# Fitting a nanobody to a SnoaL-like protein

How can one small binder cover both greasy and charged surface? The site on this SnoaL-like domain-containing protein from Roseivivax marinus places hydrophobic strand residues beside arginines and a glutamate. Burying hydrocarbon is generally favorable, whereas taking a charge out of water is costly unless it finds a partner.

Target sequence: MTEQEKLVRDFIDIVLIRENRAAAEDYFATDAQIVGLEGVAHSSRFEFLRFLSMIQSQFAFVRFEIMQAICDGTWVSLMGQLVVIERGSTRTSDERFQSSVRIEDGRIVEAHFFTDFINFFESMGRLPPRTLDRCLTGERLRFS

Starting nanobody sequence: EVQLVESGGGLVQAGGSLRLSCVASGISFLSEKMAWYRQPPGNERDWVATIVGDRAVYADSVKGRFTVSRDNAKNTLYLQMNSLEPEDTATYYCWDNDRKIWGQGTLVTVSS

Co-folded model of the target and the binder:
């Protein structure tokens, strides 16, 4: 295992799974750019951590099982399975989660995160069942 | 002062069972998210299981053999370990996720 892969694995465990956001600033470069969890716009490390705090107050991140790790130059790409439980309920999600992280001088300078938010929120009962299927068949969903 | 104290470790033959306890003091309730980790001799600490409320998730290596439970009235987290194997030999630690504190650990030794 490369040192870069270990850094990303440690970040996931300490910051995401064990929710130690206080340790998170040591992982990021000051001007790091983070993409994927709140839209297509780049986020600062502080905006990312604020978003993470909001999500983690509602959902417990229990386990990230890594299925593949690919390291090339300064990039680490991890594909894995993320298990999440909604706090105060029995609802659970088990989602494919992908991250691609660029590391320079032992710090994350760029990160990209992807997951299936539609399936996640369907699993958590916050979207109607079959939301993706209905959209794929041309239905325009609306909230009443 | 909040402290977690594990107990119930010891020497057991392969195929045997042990029940570990983690008692919290200095607080009125366990955190919603609690976990068990273990550290085999000479190795890094490995995740064993996490419980959120009453819902538990297990590492593949212990699934079907280990069960996590909690008794909130006693501020106690349990780990029931069945069908123990020599590879389960480790110091077992309780983790309170919301308070970010570890217990001191209890040693489990499984002999062949």
């Amino acid at each position: 295992m490369t040192e870069q892969e270990k850094l990303v694995r440690d970040f996931i465990d300490i910051v995401l799974i064990r929710e130690n956001r206080a340790a998170a600033e040591d992982y990021f470069a000051t001007d790091a750019q983070i993409v994927g969890l709140e839209g297509v716009a780049h986020s600062s490390r502080f905006e990312f951590l604020r978003f993470l705090s909001m999500i983690q107050s509602q959902f417990a991140f229990v386990r990230f099982e890594i299925m593949q790790a690919i390291c090339d130059g300064t990039w680490v790409s991890l594909m894995g399975q993320l298990v999440v439980i909604e706090r105060g309920s029995t609802r659970t999600s088990d989602e494919r989660f992908q991250s691609s992280v660029r590391i320079e001088d032992g710090r994350i300078v760029e990160a990209h995160f992807f997951t299936d938010f539609i399936n996640f929120f369907e699993s958590m009962g916050r979207l109607p069942p079959r939301t993706l299927d209905r959209c794929l068949t041309g239905e325009r969903l609306r909230f009443s | 002062e909040v402290q977690l104290v594990e107990s119930g470790g010891g020497l057991v033959q392969a195929g045997g069972s042990l029940r570990l306890s983690c008692v919290a003091s200095g607080i009125s309730f366990l955190s919603e998210k609690m976990a068990w980790y273990r550290q085999p001799p000479g190795n890094e600490r490995d995740w064993v299981a996490t419980i959120v409320g009453d819902r538990a998730v297990y590492a593949d290596s212990v699934k079907g053999r280990f069960t996590v439970s909690r008794d909130n009235a006693k501020n106690t987290l349990y780990l029931q370990m069945n069908s123990l194997e020599p590879e389960d030999t480790a110091t077992y630690y309780c983790w309170d996720n919301d308070r970010k504190i570890w217990g001191q650990g209890t040693l489990v030794t499984v002999s062949s």

All structures here, and all verdicts on whether binding strengthens, weakens or holds, are computed rather than measured. Numbering runs sequentially along each chain, not by an antibody scheme. Each variant is built on the best design so far, called the parent, and its mutations carry forward only if it improves on that parent. Mutated residues belong to the binder, and their contact partners to the target.

## The CDR loops across the site

Q: In CDR2, Arg55 rests against the target's Ile85 and hydrogen-bonds to Thr92. In CDR3, Asp98 lies near the similarly charged Glu19. Does binding get worse or better with R55Y + D98E?

A: Worse, the prediction says. Glu98 forms a salt bridge with Arg87, but Tyr55 touches only Thr90. Losing both of the old arginine's contacts may outweigh the new ion pair.

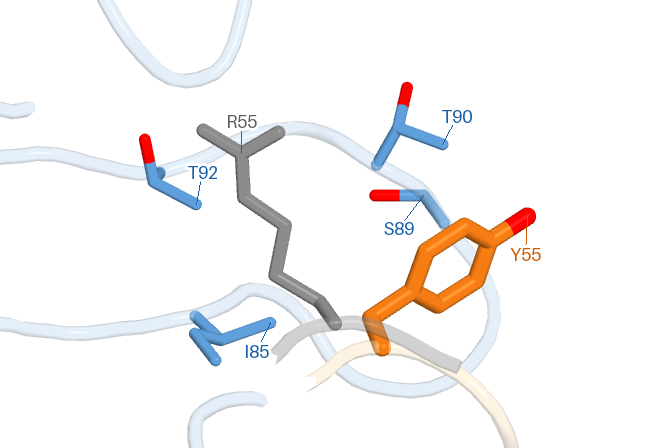
R55Y near target Ile85, Thr90 and Thr92, with the old side chain gray, the new one orange and target residues blue. Only one of the repeated predictions is pictured each time, with dashes for its possible hydrogen bonds; the text goes by what most predictions agree on, which may be fewer bonds.

Q: Glu32 in CDR1 lies along Arg87, pairs with its charge and hydrogen-bonds to the Gly88 backbone. Asn97 in CDR3 touches Arg18 and hydrogen-bonds to Glu19. How should E32D + N97L rank against the parent?

A: Below it in predicted binding, with no reliable bound arrangement. Leucine cannot supply asparagine's side-chain hydrogen bond, which may contribute.

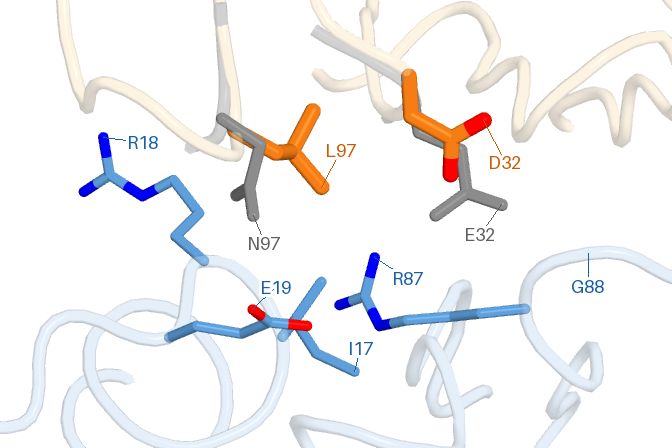
E32D + N97L overlaid on the parent's pose, near target Arg18, Glu19, Arg87 and Gly88.

Q: Val52 in CDR2 contacts Ala60 and Ile85, Arg55 meets Ile85 and Thr92, and Asn97 meets Arg18 and Glu19. After V52I + R55H + N97D, does the nanobody bind more or less avidly?

A: Far less avidly in the model, which cannot place it with confidence. Aspartate may repel Glu19, although the three effects cannot be separated.

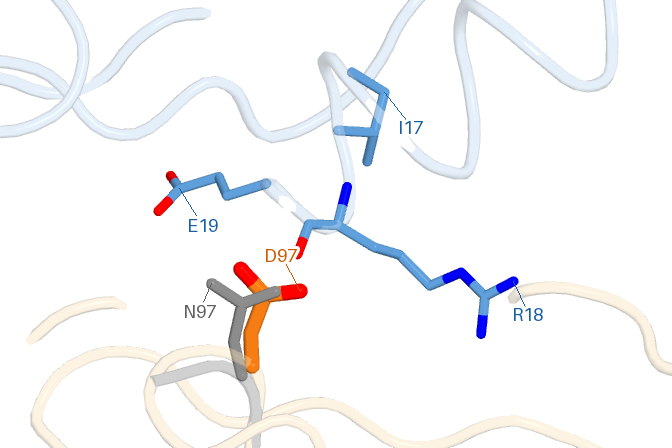
N97D overlaid on the parent's pose, near target Ile17, Arg18 and Glu19.

Q: Val57 in CDR2 sits on Val62 and Val83, beside Arg55 on Ile85 and Thr92. What verdict describes the binding consequence of R55H + V57F?

A: Improvement, by prediction, and this variant becomes the parent. His55 lies against Ile85 and Thr90, while Phe57 spans Val62, Val83, Ile85 and Thr92. The binder's framework Tyr37 also gains contact with Arg18. The phenyl ring plausibly buries more of the hydrophobic strands, but neither mutation can be credited alone.

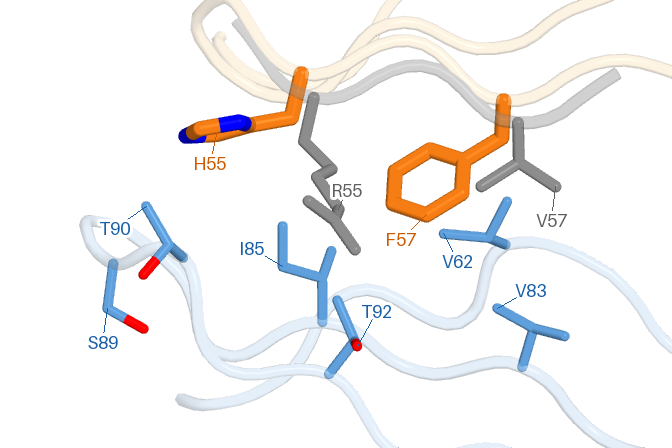
R55H + V57F with target Val62, Val83, Ile85, Thr90 and Thr92.

## Around the target's Glu19

Q: Lys33 in CDR1 hydrogen-bonds to the backbones of Ile17 and Phe61 and forms a salt bridge with Glu19. What happens to affinity with K33W?

A: Predicted affinity falls sharply, and the binding geometry becomes uncertain. A bulky, neutral indole probably cannot replace an ammonium group that serves both backbone oxygens and a carboxylate.

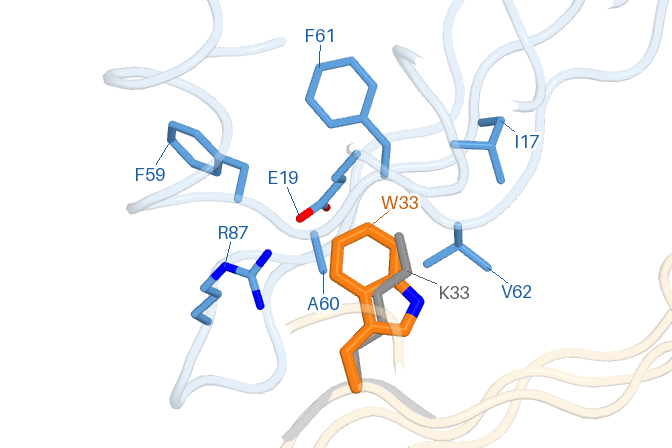
K33W overlaid on the parent's pose, near target Ile17, Glu19 and Phe61.

Q: Asp98 still sits near the negative charge of Glu19. Does D98Y make binding worse or better?

A: Much worse, according to the model, and no dependable complex emerges. Removing an apparent repulsion is not enough: the ring may be too large, or the charge may be useful with the target's Arg87 nearby.

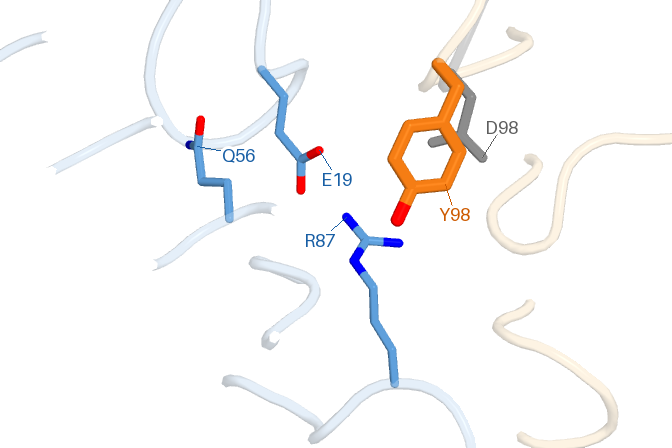
D98Y overlaid on the parent's pose, near target Glu19, Gln56 and Arg87.

Q: In this parent, Asn97 hydrogen-bonds to Glu19. Where should N97G rank?

A: Above the parent in predicted binding, so it is carried forward. Gly97 only grazes Arg18, and the binder's Lys100 loses its Asn20 contact and its bond to the Glu19 backbone. However, the binder's Asp98 gains a salt bridge with Arg87. Glycine's small size and backbone freedom may let CDR3 settle into that pairing.

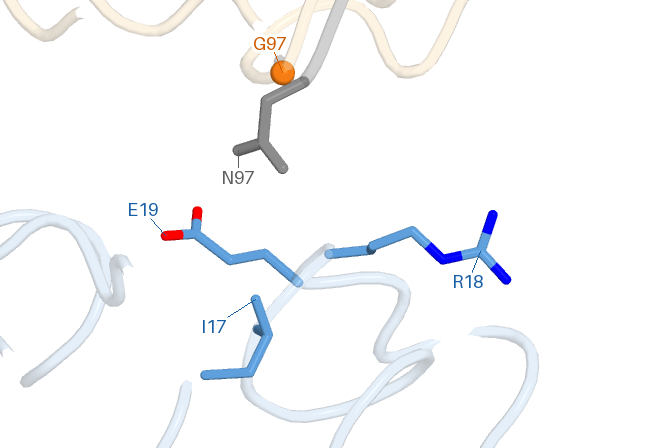
N97G with target Ile17, Arg18 and Glu19.

## The strand surface and its polar border

Q: Phe57 covers Val62, Val83, Ile85 and Thr92. In CDR3, Asp98 pairs with Arg87 near Glu19, and Lys100 leans on Arg18 and Glu19. Is binding more or less avid after F57Y + D98L + K100D?

A: Much less avid, as computed, with no trustworthy placement. Leucine cannot keep the salt bridge, Asp100 may repel Glu19, and the tyrosine hydroxyl may be awkward to bury. Any of these could contribute.

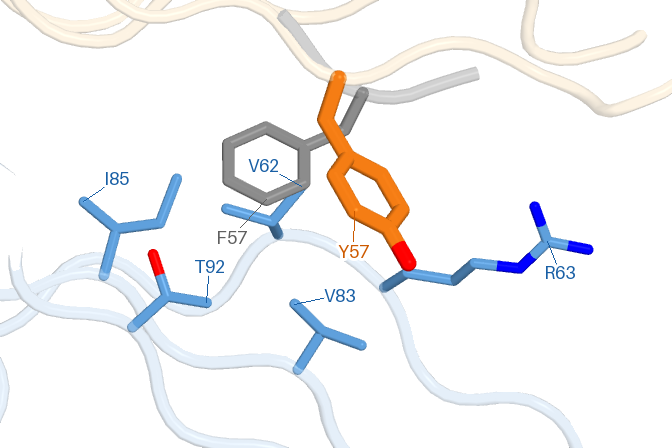
F57Y with target Val62, Val83, Ile85 and Thr92.

Q: Thr50 in CDR2 rests on Val62. What does T50I do to binding?

A: Decline, and the predicted drop is large. Ile50 still touches Val62, while the binder's Tyr37 gains a hydrogen bond to Asp13 and its Asp60 a salt bridge with Arg63. These contacts do not explain the loss.

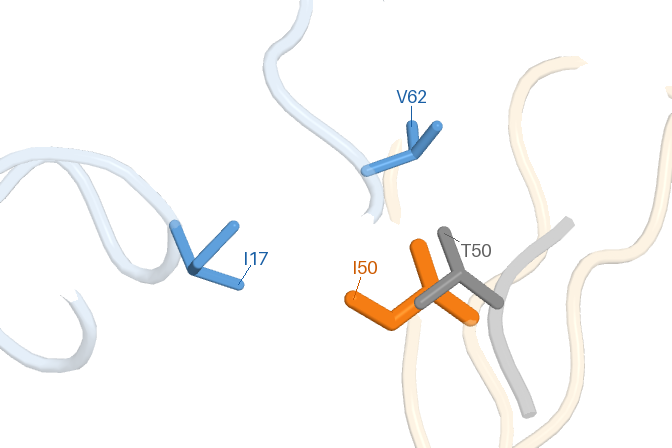
T50I with target Ile17 and Val62.

Q: Asp98 has both an attractive neighbor, Arg87, and a repulsive one, Glu19. What happens to affinity when D98N is introduced?

A: Computed affinity drops steeply, leaving the pose unresolved. Asparagine keeps roughly the same shape without the charge, which suggests that attraction to Arg87 outweighs repulsion from Glu19.

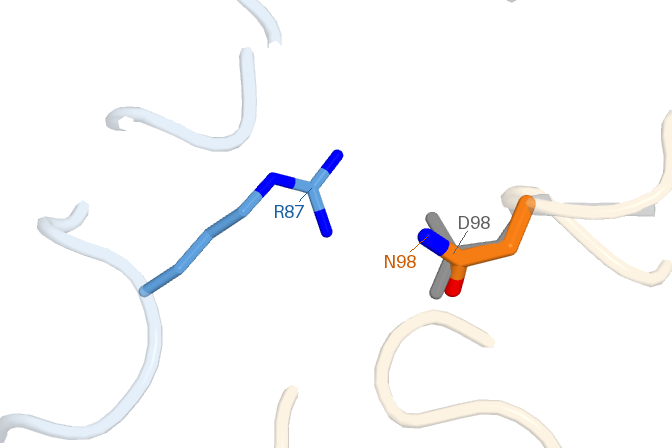
D98N overlaid on the parent's pose, beside target Arg87.

Q: Lys100 lies against Arg18 and Glu19. Is binding worse or better with K100T?

A: Worse, in the prediction. Thr100 touches Asn20 instead. The short, branched side chain probably gives up lysine's reach without enough in return.

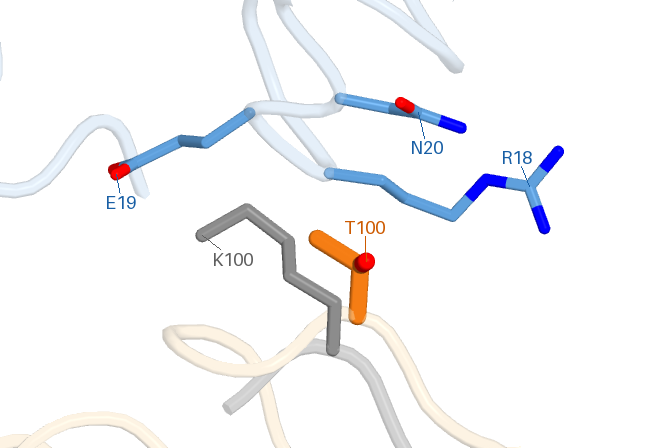
K100T with target Arg18, Glu19 and Asn20.

Q: Thr50 and Phe57 share Val62, and the ring also covers Val83, Ile85 and Thr92. How should T50N + F57Y rank against the parent?

A: Far below it in modelled binding, without a convincing docked structure. Both mutations add polarity over a largely hydrophobic surface, where shedding water may go unrewarded.

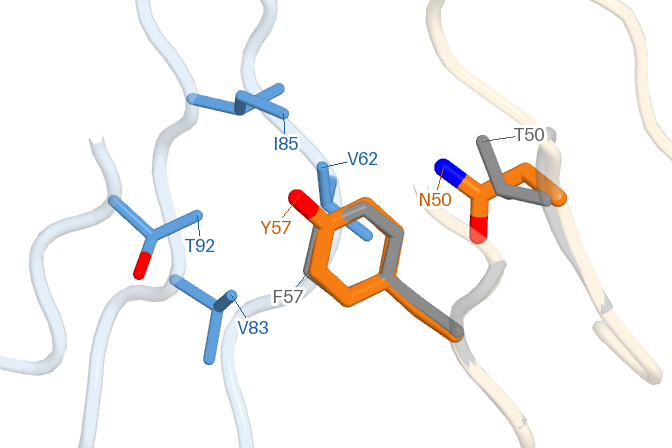
T50N + F57Y overlaid on the parent's pose, near target Val62, Val83, Ile85 and Thr92.

## The target's arginines and neighboring strands

Q: Glu32 lies along Arg87, forms a salt bridge with it and bonds to the Gly88 backbone. After E32D alone, does the nanobody bind more or less avidly?

A: Apparently neither. Predicted binding is about the same, so the parent stays. Asp32 retains only the salt bridge, and the binder's Lys100 regains contact with Asn20. Charge seems to matter more than length here, which also points toward N97L as the liability in the earlier pair.

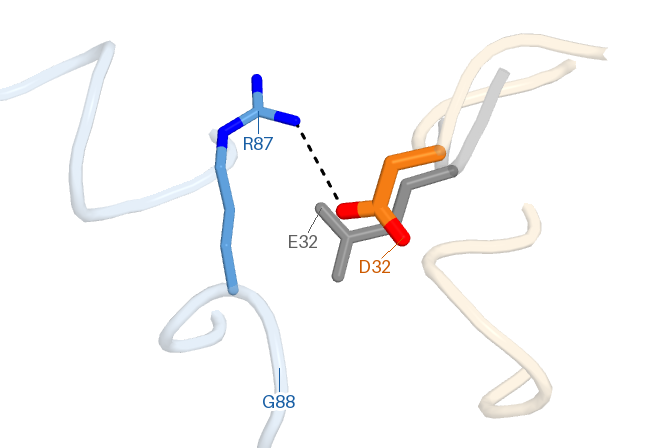
E32D with target Arg87 and Gly88.

Q: Val52 touches Ala60 and Ile85, Phe57 covers the adjoining strand patch, and Trp95 in CDR3 rests on Arg18. Which word sums up binding after V52E + F57D + W95F?

A: Decline, predicted to be severe, with no well-defined complex. Placing two carboxylates against hydrocarbon is the likeliest cause, and the effect of Phe95 remains unknown.

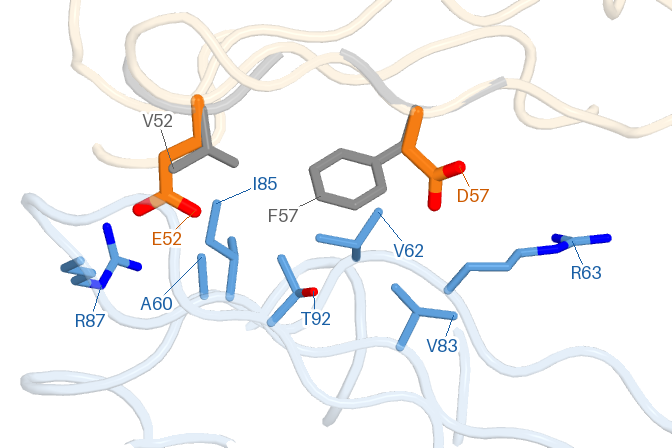
V52E + F57D overlaid on the parent's pose, near target Ala60, Val62, Val83 and Ile85.

Q: Glu32 engages Arg87 and Gly88, Trp95 contacts Arg18, and Lys100 contacts Arg18 and Glu19. What happens to affinity with E32D + W95Y + K100S?

A: Predicted affinity rises, and all three mutations enter the parent. Asp32 keeps the Arg87 salt bridge. Tyr95 still rests on Arg18 and adds a hydrogen bond to its backbone, while Ser100 bonds to the Glu19 backbone and touches Asn20. Since E32D alone is neutral, the gain probably comes from one or both CDR3 mutations.

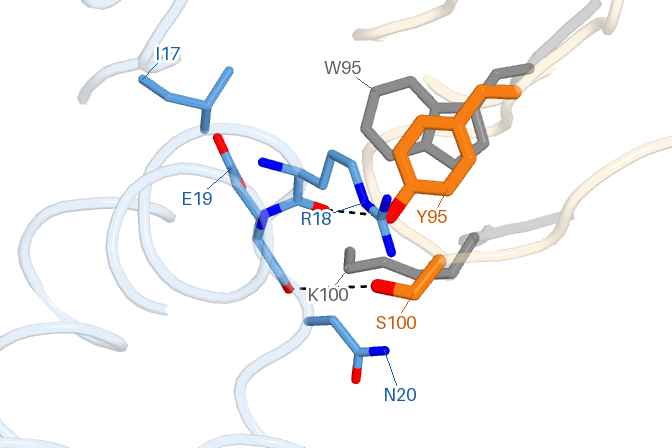
W95Y + K100S with target Ile17, Arg18, Glu19 and Asn20.

Q: Lys33 holds Glu19 and the Ile17 and Phe61 backbones, His55 touches Ile85 and Thr90, and Tyr95 grips Arg18. Does binding get worse or better with K33R + H55Y + Y95R?

A: Far worse, by computation, and the nanobody's position is uncertain. Arg33 keeps the charge but may not fit lysine's bonding geometry, and Arg95 may repel the target's Arg18. No single cause is isolated.

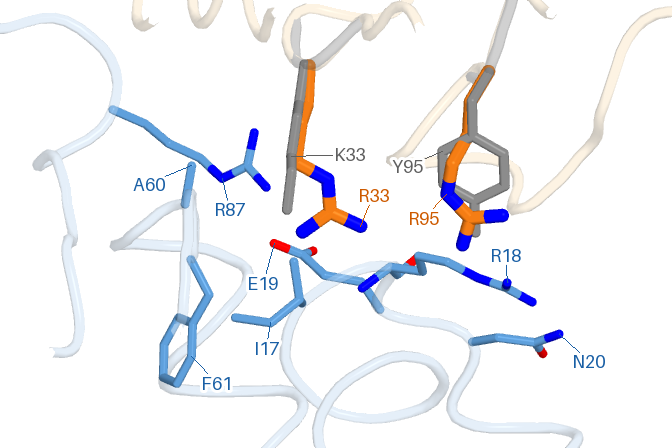
K33R + Y95R overlaid on the parent's pose, near target Ile17, Arg18, Glu19 and Phe61.

Q: Thr50 contacts Val62, and Asp98 pairs with Arg87 close to Glu19. Where should T50L + D98E rank?

A: Far below the parent in predicted binding, with no secure pose. Both side chains grow, so crowding at either position is a possible cause.

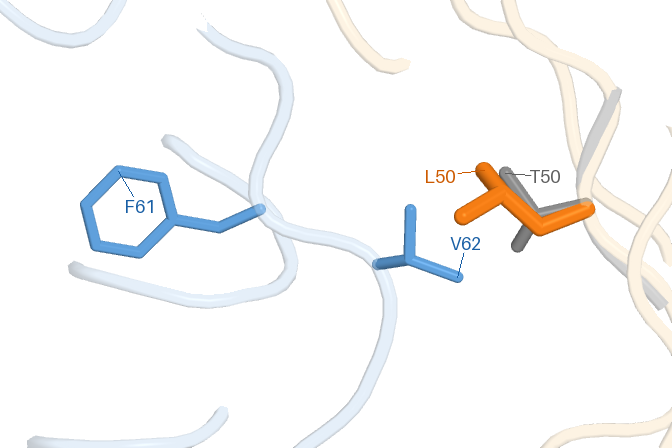
T50L overlaid on the parent's pose, near target Phe61 and Val62.

## The whole interface

The best design carries E32D + R55H + V57F + W95Y + N97G + K100S. It is predicted to bind far better than the starting nanobody, and its interface is modelled with confidence.

Final sequence: EVQLVESGGGLVQAGGSLRLSCVASGISFLSDKMAWYRQPPGNERDWVATIVGDHAFYADSVKGRFTVSRDNAKNTLYLQMNSLEPEDTATYYCYDGDRSIWGQGTLVTVSS

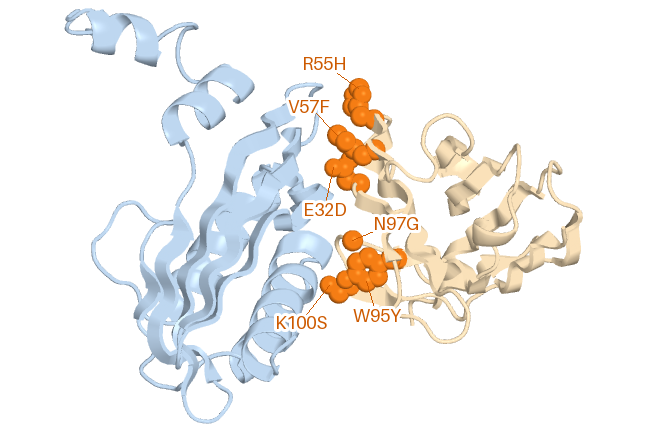
The final complex, with the target pale blue, the binder pale orange and side chains that differ from the start as orange spheres.

Over the target's Ala60, Val62, Val83 and Ile85, the predictions favor a largely nonpolar CDR2 face: a small threonine at 50, valine at 52, and histidine at 55 together with phenylalanine at 57. The binder's framework adds support, with Trp47 against Arg63, and Tyr37 and Trp102 against Arg18.

Along the polar border, they favor precisely placed charges. The binder's Lys33 serves Glu19 and the nearby backbone, while Asp98 and either acidic residue at 32 pair with Arg87. Glycine suits position 97, and Tyr95 with Ser100 offers hydroxyl groups suited to the backbone of Arg18 and Glu19.

The predictions argue most directly against tryptophan at 33, isoleucine at 50, threonine at 100 and removing the charge at 98. Added polarity over the hydrophobic strands and new like charges beside the target's Arg18 or Glu19 also look best avoided, though that evidence comes only from combined mutations.